Q: What is the target, and where does the binder sit?

A: It is a cobalamin biosynthesis protein from Pseudomonadota, possibly just one domain of it. The site combines a helical stretch bearing valines and a tyrosine with nearby strands and charged loops.

Q: Here is the target sequence: MKIALGIGCDRGTPAETIAQAVVEALTLARVDLADVASVASITLKADEPGLLVLAAQRGWDIVFYRPDELAAVPVPNPSEVVRRYTGTPSVSEAAALLAAEADDGAPALLVEKHKFRGTDGRSATVSIACCAELS

And here is the starting minibinder, 73 residues long: QFLIPGFSPEVLHAFLDALLTDDPDRFERLFERFLRENGLASGDVTAEELDHDVRLFTQREIDRKTGSPSSNQ

Computed backbone of the complex, before any changes:
Amino acid sequence: MKIALGIGCDRGTPAETIAQAVVEALTLARVDLADVASVASITLKADEPGLLVLAAQRGWDIVFYRPDELAAVPVPNPSEVVRRYTGTPSVSEAAALLAAEADDGAPALLVEKHKFRGTDGRSATVSIACCAELS
Amino acid sequence: QFLIPGFSPEVLHAFLDALLTDDPDRFERLFERFLRENGLASGDVTAEELDHDVRLFTQREIDRKTGSPSSNQ
């Protein structure tokens, strides 16, 4: 199964916190790290050091979508507050779905939003979409 | 161009953290804390002023990180 990750995080969140959020989300979805075909976030996170360190450690080439691109994606858990200020009703869900769609499919979410908060109080949110070419 | 005095980059980045982790409840708590720390009542900052400043800051951050100034038009 090919899956896509959508990731959002606080500024300055360590790579290990983001990695833990990813591992926990993969466990919830009952999929493996090796199943990850795509990783995406919002352009506001394009220079986030912990995310970039994680991508380098895993050999991931993260796609950063603009808010208007994310806003075009229907999501199960939209937020009017997030939409009002960023231009998209969702970051992690929309990024996961859009990345899964770009990887040749009609995507579906396996994990809608999984949040992990590290000991320093910084958080990461992970969504997982399957590339639904088999459905 | 920012309308609200005391909206520092640190405060605005904290708002972005909440938005970019899909946590609107945290956004609301941060705004309530900002008002309290600045001696403001909830009516001292209008919804229009808040919308203007947070949207302006967010768009500037988008532009800075993509290298595109065209979104200001």
């Amino acid at each position: 199964m090919k899956i896509a990750l959508g990731i959002g995080c606080d500024r300055g969140t360590p790579a290990e916190t983001i990695a833990q959020a990813v591992v926990e989300a993969l466990t919830l979805a009952r999929v493996d790290l090796a199943d990850v075909a795509s990783v995406a976030s919002i352009t506001l996170k394009a220079d986030e050091p912990g995310l970039l360190v994680l991508a380098a450690q895993r050999g991931w080439d993260i796609v950063f979508y603009r808010p208007d691109e994310l806003a075009a994606v229907p999501v199960p858990n939209p937020s009017e507050v997030v939409r009002r200020y960023t231009g998209t009703p969702s970051v992690s869900e929309a990024a996961a779905l859009l990345a899964a769609e770009a990887d040749d499919g009609a995507p579906a979410l396996l994990v809608e939003k999984h949040k992990f908060r590290g000991t320093d109080g910084r958080s990461a949110t992970v969504s997982i979409a399957c590339c639904a070419e088999l459905s | 161009q920012f309308l609200i005095p005391g909206f520092s980059p640190e405060v605005l980045h904290a708002f972005l953290d909440a938005l970019l982790t899909d946590d609107p409840d945290r956004f609301e708590r941060l705004f309530e804390r900002f008002l309290r720390e600045n001696g403001l009542a909830s009516g001292d900052v209008t919804a229009e002023e808040l919308d203007h400043d947070v949207r302006l800051f967010t768009q500037r951050e988008i532009d800075r990180k993509t290298g595109s100034p065209s979104s200001n038009q």

How are the candidates judged?

A: All structures and effects are computed, not measured, with each outcome drawn from a comparison of predicted interfaces. Every candidate is built on and compared with the reference, the best design so far.

Q: What does p.Val11Thr + p.Val54Ile do to the starting binder?

A: The predicted effect is strongly positive, and this candidate becomes the reference. Position 11, in helix 1, has no steady target contact before or after. In helix 3, Ile54 rests against target Tyr85 as valine did, while binder Arg55 and Thr58 lose hydrogen bonds to the target backbone. The larger isoleucine may fit the ring better, but neither substitution can be credited alone.

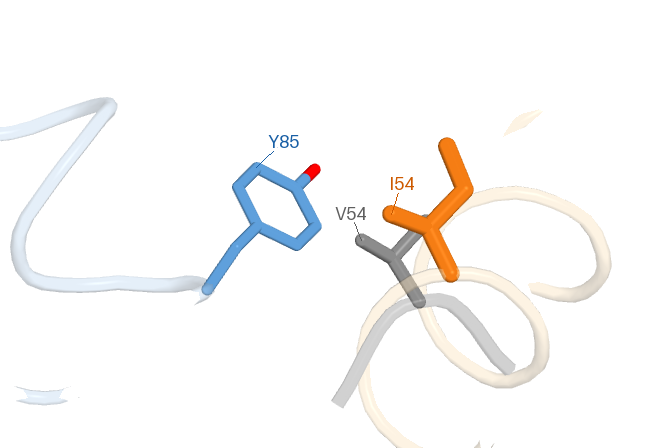
Binder p.Val54Ile beside target Tyr85, with the old side chain gray, the new one orange and the target residue blue. Each close-up shows one of several predicted models, with close polar atoms joined by dashes; the text counts only contacts that most of the models share.

Q: How does p.His13Gln fare?

A: It underperforms badly in silico. His13, in helix 1, lies against target Arg11. Glutamine keeps that contact and adds a hydrogen bond to the arginine, so the contacts do not explain the drop. The reference keeps histidine.

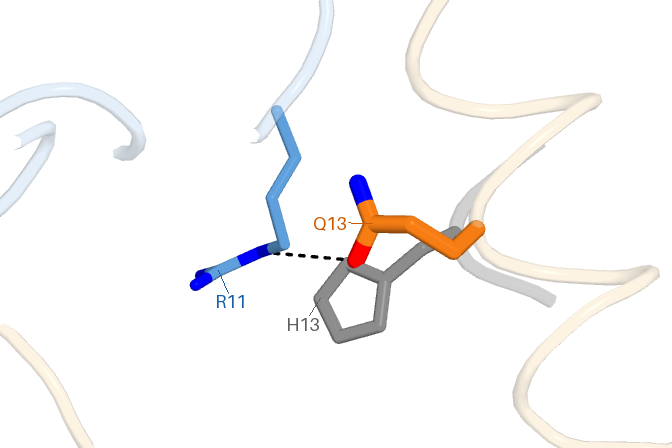
Binder p.His13Gln beside target Arg11.

Q: What about p.Ile54Arg?

A: It is computed to be highly unfavorable. Where isoleucine sits against target Tyr85, arginine only grazes that ring and target Leu44. Binder Asp51 also loses its salt bridge to target Arg84 and its contacts with Tyr85. A long, charged side chain seems ill suited to a spot that accommodates valine or isoleucine.

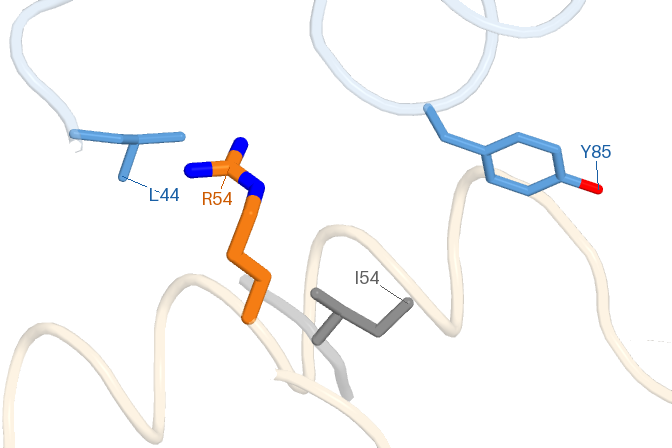
Binder p.Ile54Arg near target Leu44 and Tyr85, with the old binder laid onto the new pose.

Q: And p.Asp17Glu + p.Leu19Ile, both in helix 1?

A: The predicted effect is strongly negative. In the reference, Asp17 hydrogen-bonds to the backbone of target Arg11, despite lying near the like-charged Asp10, and binder Leu19 nestles among target Val81, Val82, Tyr85 and Thr86. The candidate cannot be placed reliably on the target. Both substitutions preserve chemistry while altering shape, which suggests a tight geometric requirement at one or both positions.

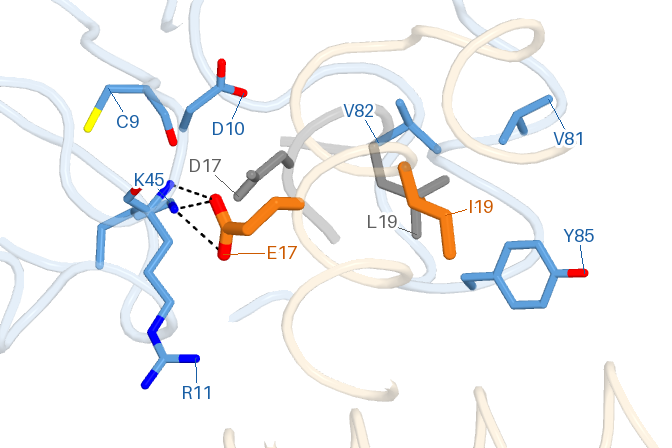
Binder p.Asp17Glu + p.Leu19Ile with target Asp10, Arg11, Val81, Val82 and Tyr85.

Q: What happens with p.Leu19Thr alone?

A: It underperforms the reference by a wide margin in silico, and no dependable binding arrangement emerges. Threonine is shorter, more polar and branched close to the backbone, so it probably cannot fill the largely nonpolar patch around target Val81, Val82 and Tyr85 as leucine does.

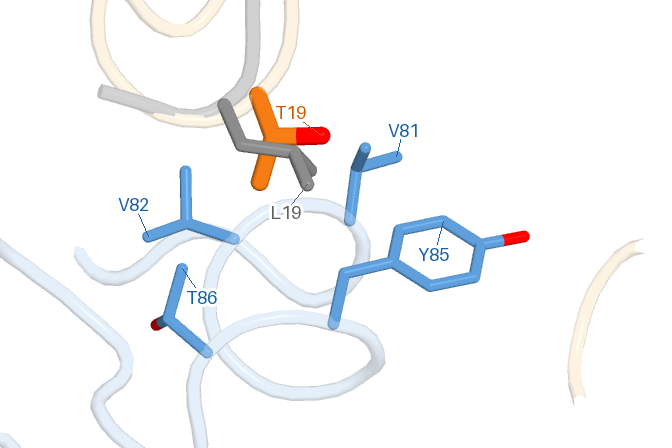
Binder p.Leu19Thr among target Val81, Val82, Tyr85 and Thr86.

Q: How does p.Pro24Ala, in helix 2, compare?

A: It is computed to be very unfavorable. Alanine touches target Val81 just as proline does, so the local contact explains little. Farther away, binder Asp51 loses its salt bridge to target Arg84 and its hydrogen bond to Tyr85. Proline's rigid ring may help set the start of helix 2, and with it the binder's orientation.

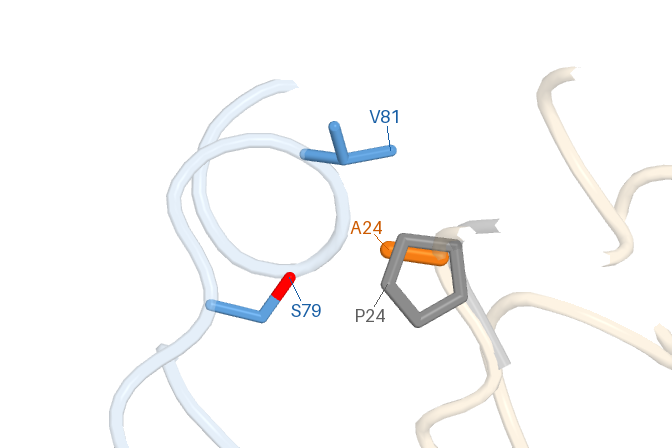
Binder p.Pro24Ala near target Ser79 and Val81.

Q: What is predicted for p.Asp22Tyr + p.Arg26Lys?

A: A large negative effect. In the reference, loop residue Asp22 lies against target Lys113, and Arg26 in binder helix 2 forms a salt bridge with target Asp10. The candidate's placement is too uncertain to describe new contacts. Tyrosine might crowd the loop, or lysine might pair less well with the aspartate; the two cannot be separated.

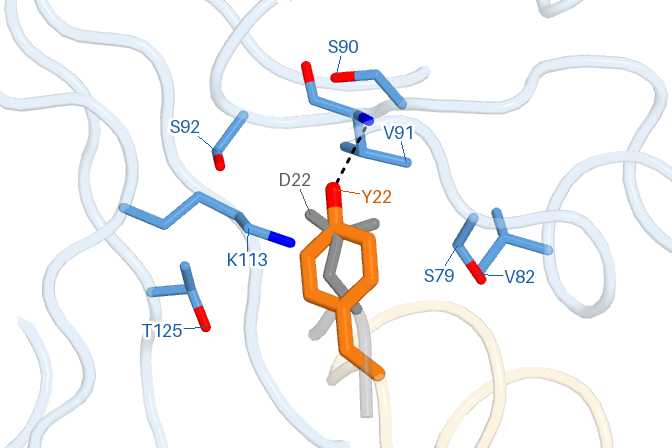
Binder p.Asp22Tyr near target Ser90, Val91, Ser92 and Lys113.

Q: What about p.Arg55Ala + p.Lys65Ile, in helix 3?

A: This candidate underperforms in silico. Ala55 removes a positive charge near target Arg84, but also the contact with Tyr85. Ile65 touches target Leu44, Ala46 and Asp47, without lysine's salt bridge to Asp47 or hydrogen bond to the Leu44 backbone. Binder Arg64 pairs with Asp47 instead, while binder Asp51 loses its polar links. The losses plausibly outweigh any relief of repulsion, though neither substitution is isolated.

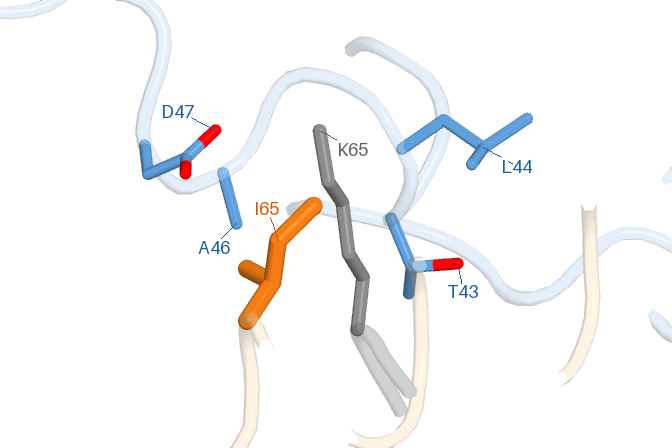
Binder p.Lys65Ile beside target Thr43, Leu44, Ala46 and Asp47.

Q: How does p.Thr58His turn out?

A: Its predicted effect is negative. Thr58, in helix 3, rests on target Tyr85 and Thr86, whereas histidine meets target Leu44 instead. Binder Asp51 also loses its hydrogen bond to Tyr85. The imidazole ring may be too bulky for the space threonine occupies.

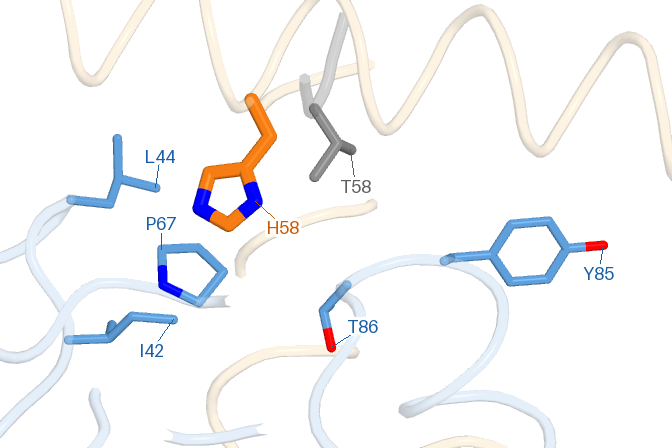
Binder p.Thr58His with target Leu44, Tyr85 and Thr86.

Q: And p.Leu19Ala?

A: It is computed to be strongly unfavorable, with no trustworthy placement on the target. A lone methyl group presumably leaves empty the space that leucine fills between the target's valines and tyrosine. Together with the threonine result, this suggests that the position needs nonpolar bulk with enough reach.

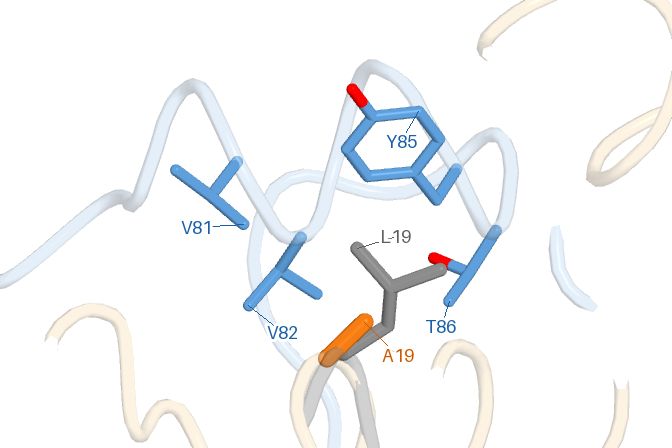
Binder p.Leu19Ala among target Val81, Val82, Tyr85 and Thr86.

Q: What does p.Asp17Arg + p.Glu61Trp do?

A: It underperforms severely in silico. In the reference, Asp17 sits near target Asp10, and Glu61 in binder helix 3 only brushes target Leu44. Arginine could in principle turn repulsion into attraction, yet the candidate has no reliable binding mode. Losing aspartate's hydrogen bond to the target Arg11 backbone may matter, but the tryptophan could also contribute.

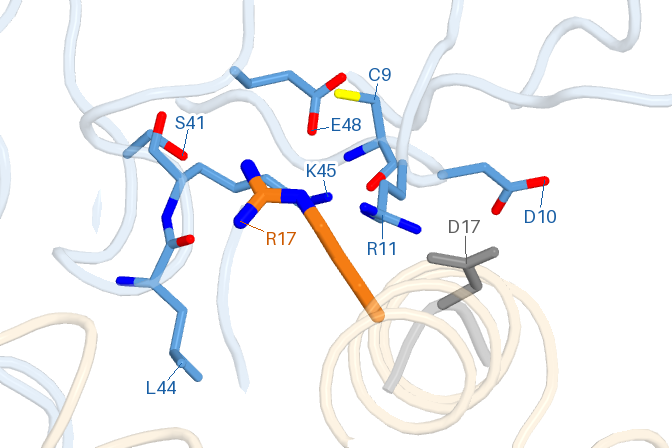
Binder p.Asp17Arg near target Asp10, Arg11 and Lys45, with the candidate laid onto the reference's pose.

Q: How about p.Leu20Asn + p.Asp51Tyr?

A: The predicted effect is sharply negative. Leu20, in helix 1, lies against target Ile42, Leu44 and Lys45, while asparagine retains only Lys45. In helix 3, Tyr51 still touches target Tyr85 but lacks aspartate's hydrogen bond to it and salt bridge to Arg84. Lost nonpolar packing, lost polar links or both could be responsible.

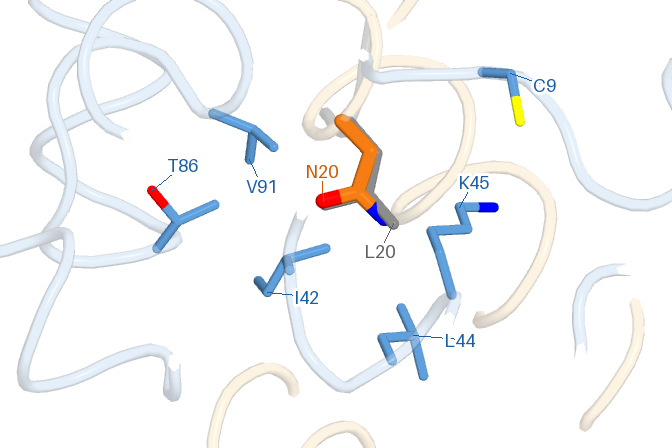
Binder p.Leu20Asn with target Ile42, Leu44 and Lys45.

Q: What happens with p.Thr58Val?

A: It outperforms the reference in silico and replaces it, joining Thr11 and Ile54. Valine keeps threonine's contacts with target Tyr85 and Thr86 and has nearly the same shape, with a methyl in place of the hydroxyl. Since the earlier reference already lacks this position's hydrogen bond to the target backbone, a nonpolar group probably suits the spot at little cost.

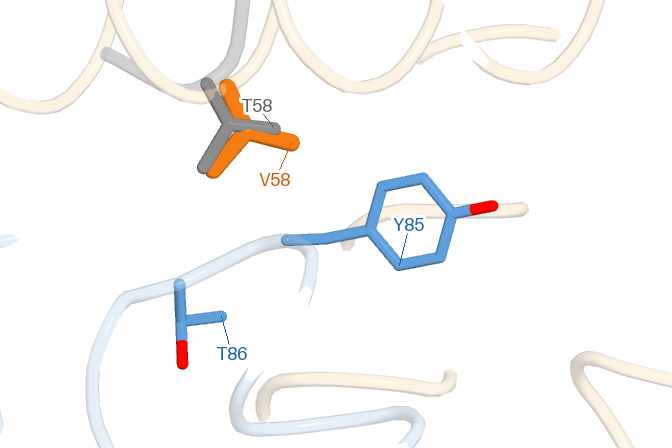
Binder p.Thr58Val beside target Tyr85 and Thr86.

Q: How does p.Lys65Val fare on that reference?

A: It is computed to be unfavorable. Valine touches only target Ala46, giving up lysine's packing and polar bonds with Leu44 and Asp47. Binder Val58 also loses contact with target Tyr85 and Thr86. Binder Arg64 again pairs with Asp47, apparently without compensating. As with isoleucine, the result suggests a preference for a long, positive side chain here.

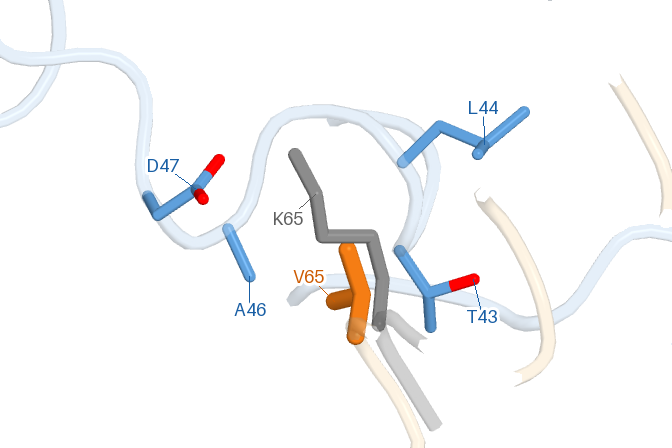
Binder p.Lys65Val beside target Leu44, Ala46 and Asp47.

Q: And p.Asp22Glu?

A: The predicted effect is about neutral, so aspartate stays. Both residues touch target Ser90, Val91 and Lys113, and both hydrogen-bond to the Val91 and Ser92 backbone and the Ser92 side chain. The loop seems able to absorb extra length when the carboxylate is kept.

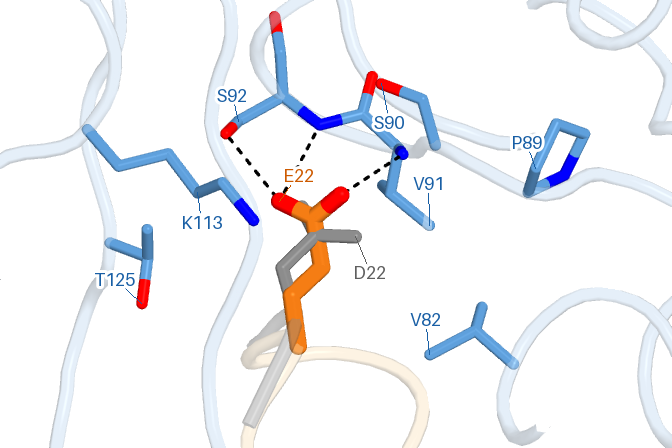
Binder p.Asp22Glu with target Ser90, Val91, Ser92 and Lys113.

Q: What is the outcome of p.Phe27Ala + p.Glu61Trp?

A: The candidate greatly underperforms in silico. Phe27, in helix 2, spans target Val81 and Tyr85, while alanine reaches only Val81. Trp61 makes fuller contact with target Leu44 than glutamate does, but binder Val58 and Ile62 both leave target Thr86. Losing the phenyl ring is a plausible cause, although tryptophan, never tested alone, may share the blame.

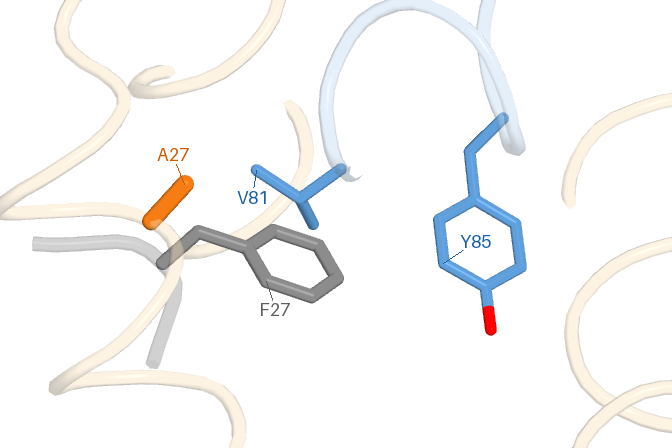
Binder p.Phe27Ala beside target Val81 and Tyr85.

Q: Which design is best overall?

A: The one carrying p.Val11Thr + p.Val54Ile + p.Thr58Val. It far outperforms the start in silico, and its interface is predicted with confidence. Its sequence is: QFLIPGFSPETLHAFLDALLTDDPDRFERLFERFLRENGLASGDVTAEELDHDIRLFVQREIDRKTGSPSSNQ

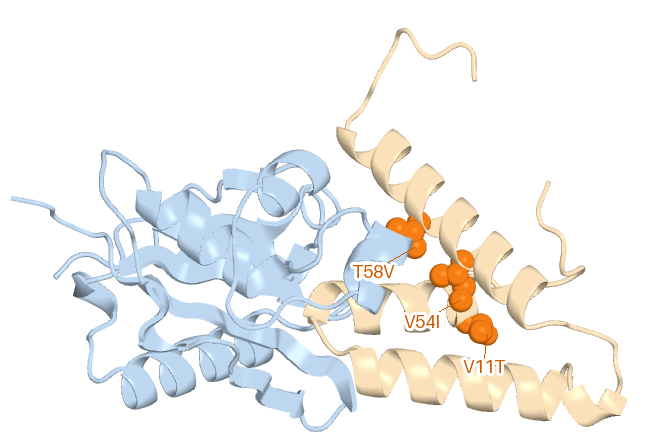
The final complex, with the target pale blue, the binder pale orange and the side chains from p.Val11Thr + p.Val54Ile + p.Thr58Val as orange spheres.

Q: What does this target want from a binder?

A: The predictions favor well-fitted nonpolar cover for target Val81, Val82, Tyr85 and Thr86. In the binder, that means leucine at 19, isoleucine at 54, valine at 58 and probably phenylalanine at 27. Leu20 appears to serve likewise against target Ile42 and Leu44, though the evidence for 20 and 27 comes from paired substitutions.

Around that core, they favor an acidic residue at binder position 22 facing target Ser92, and lysine at 65 facing target Asp47. The best design also keeps Asp17, Arg26 and Asp51 for polar links to target Arg11, Asp10 and Arg84, respectively. Binder His13 and Pro24 are preferred to the alternatives tried, for less clear reasons.

The predictions disfavor small residues at binder position 19, arginine at 54, histidine at 58 and branched nonpolar residues at 65. The computed gains come from modest changes that leave the existing packing in place.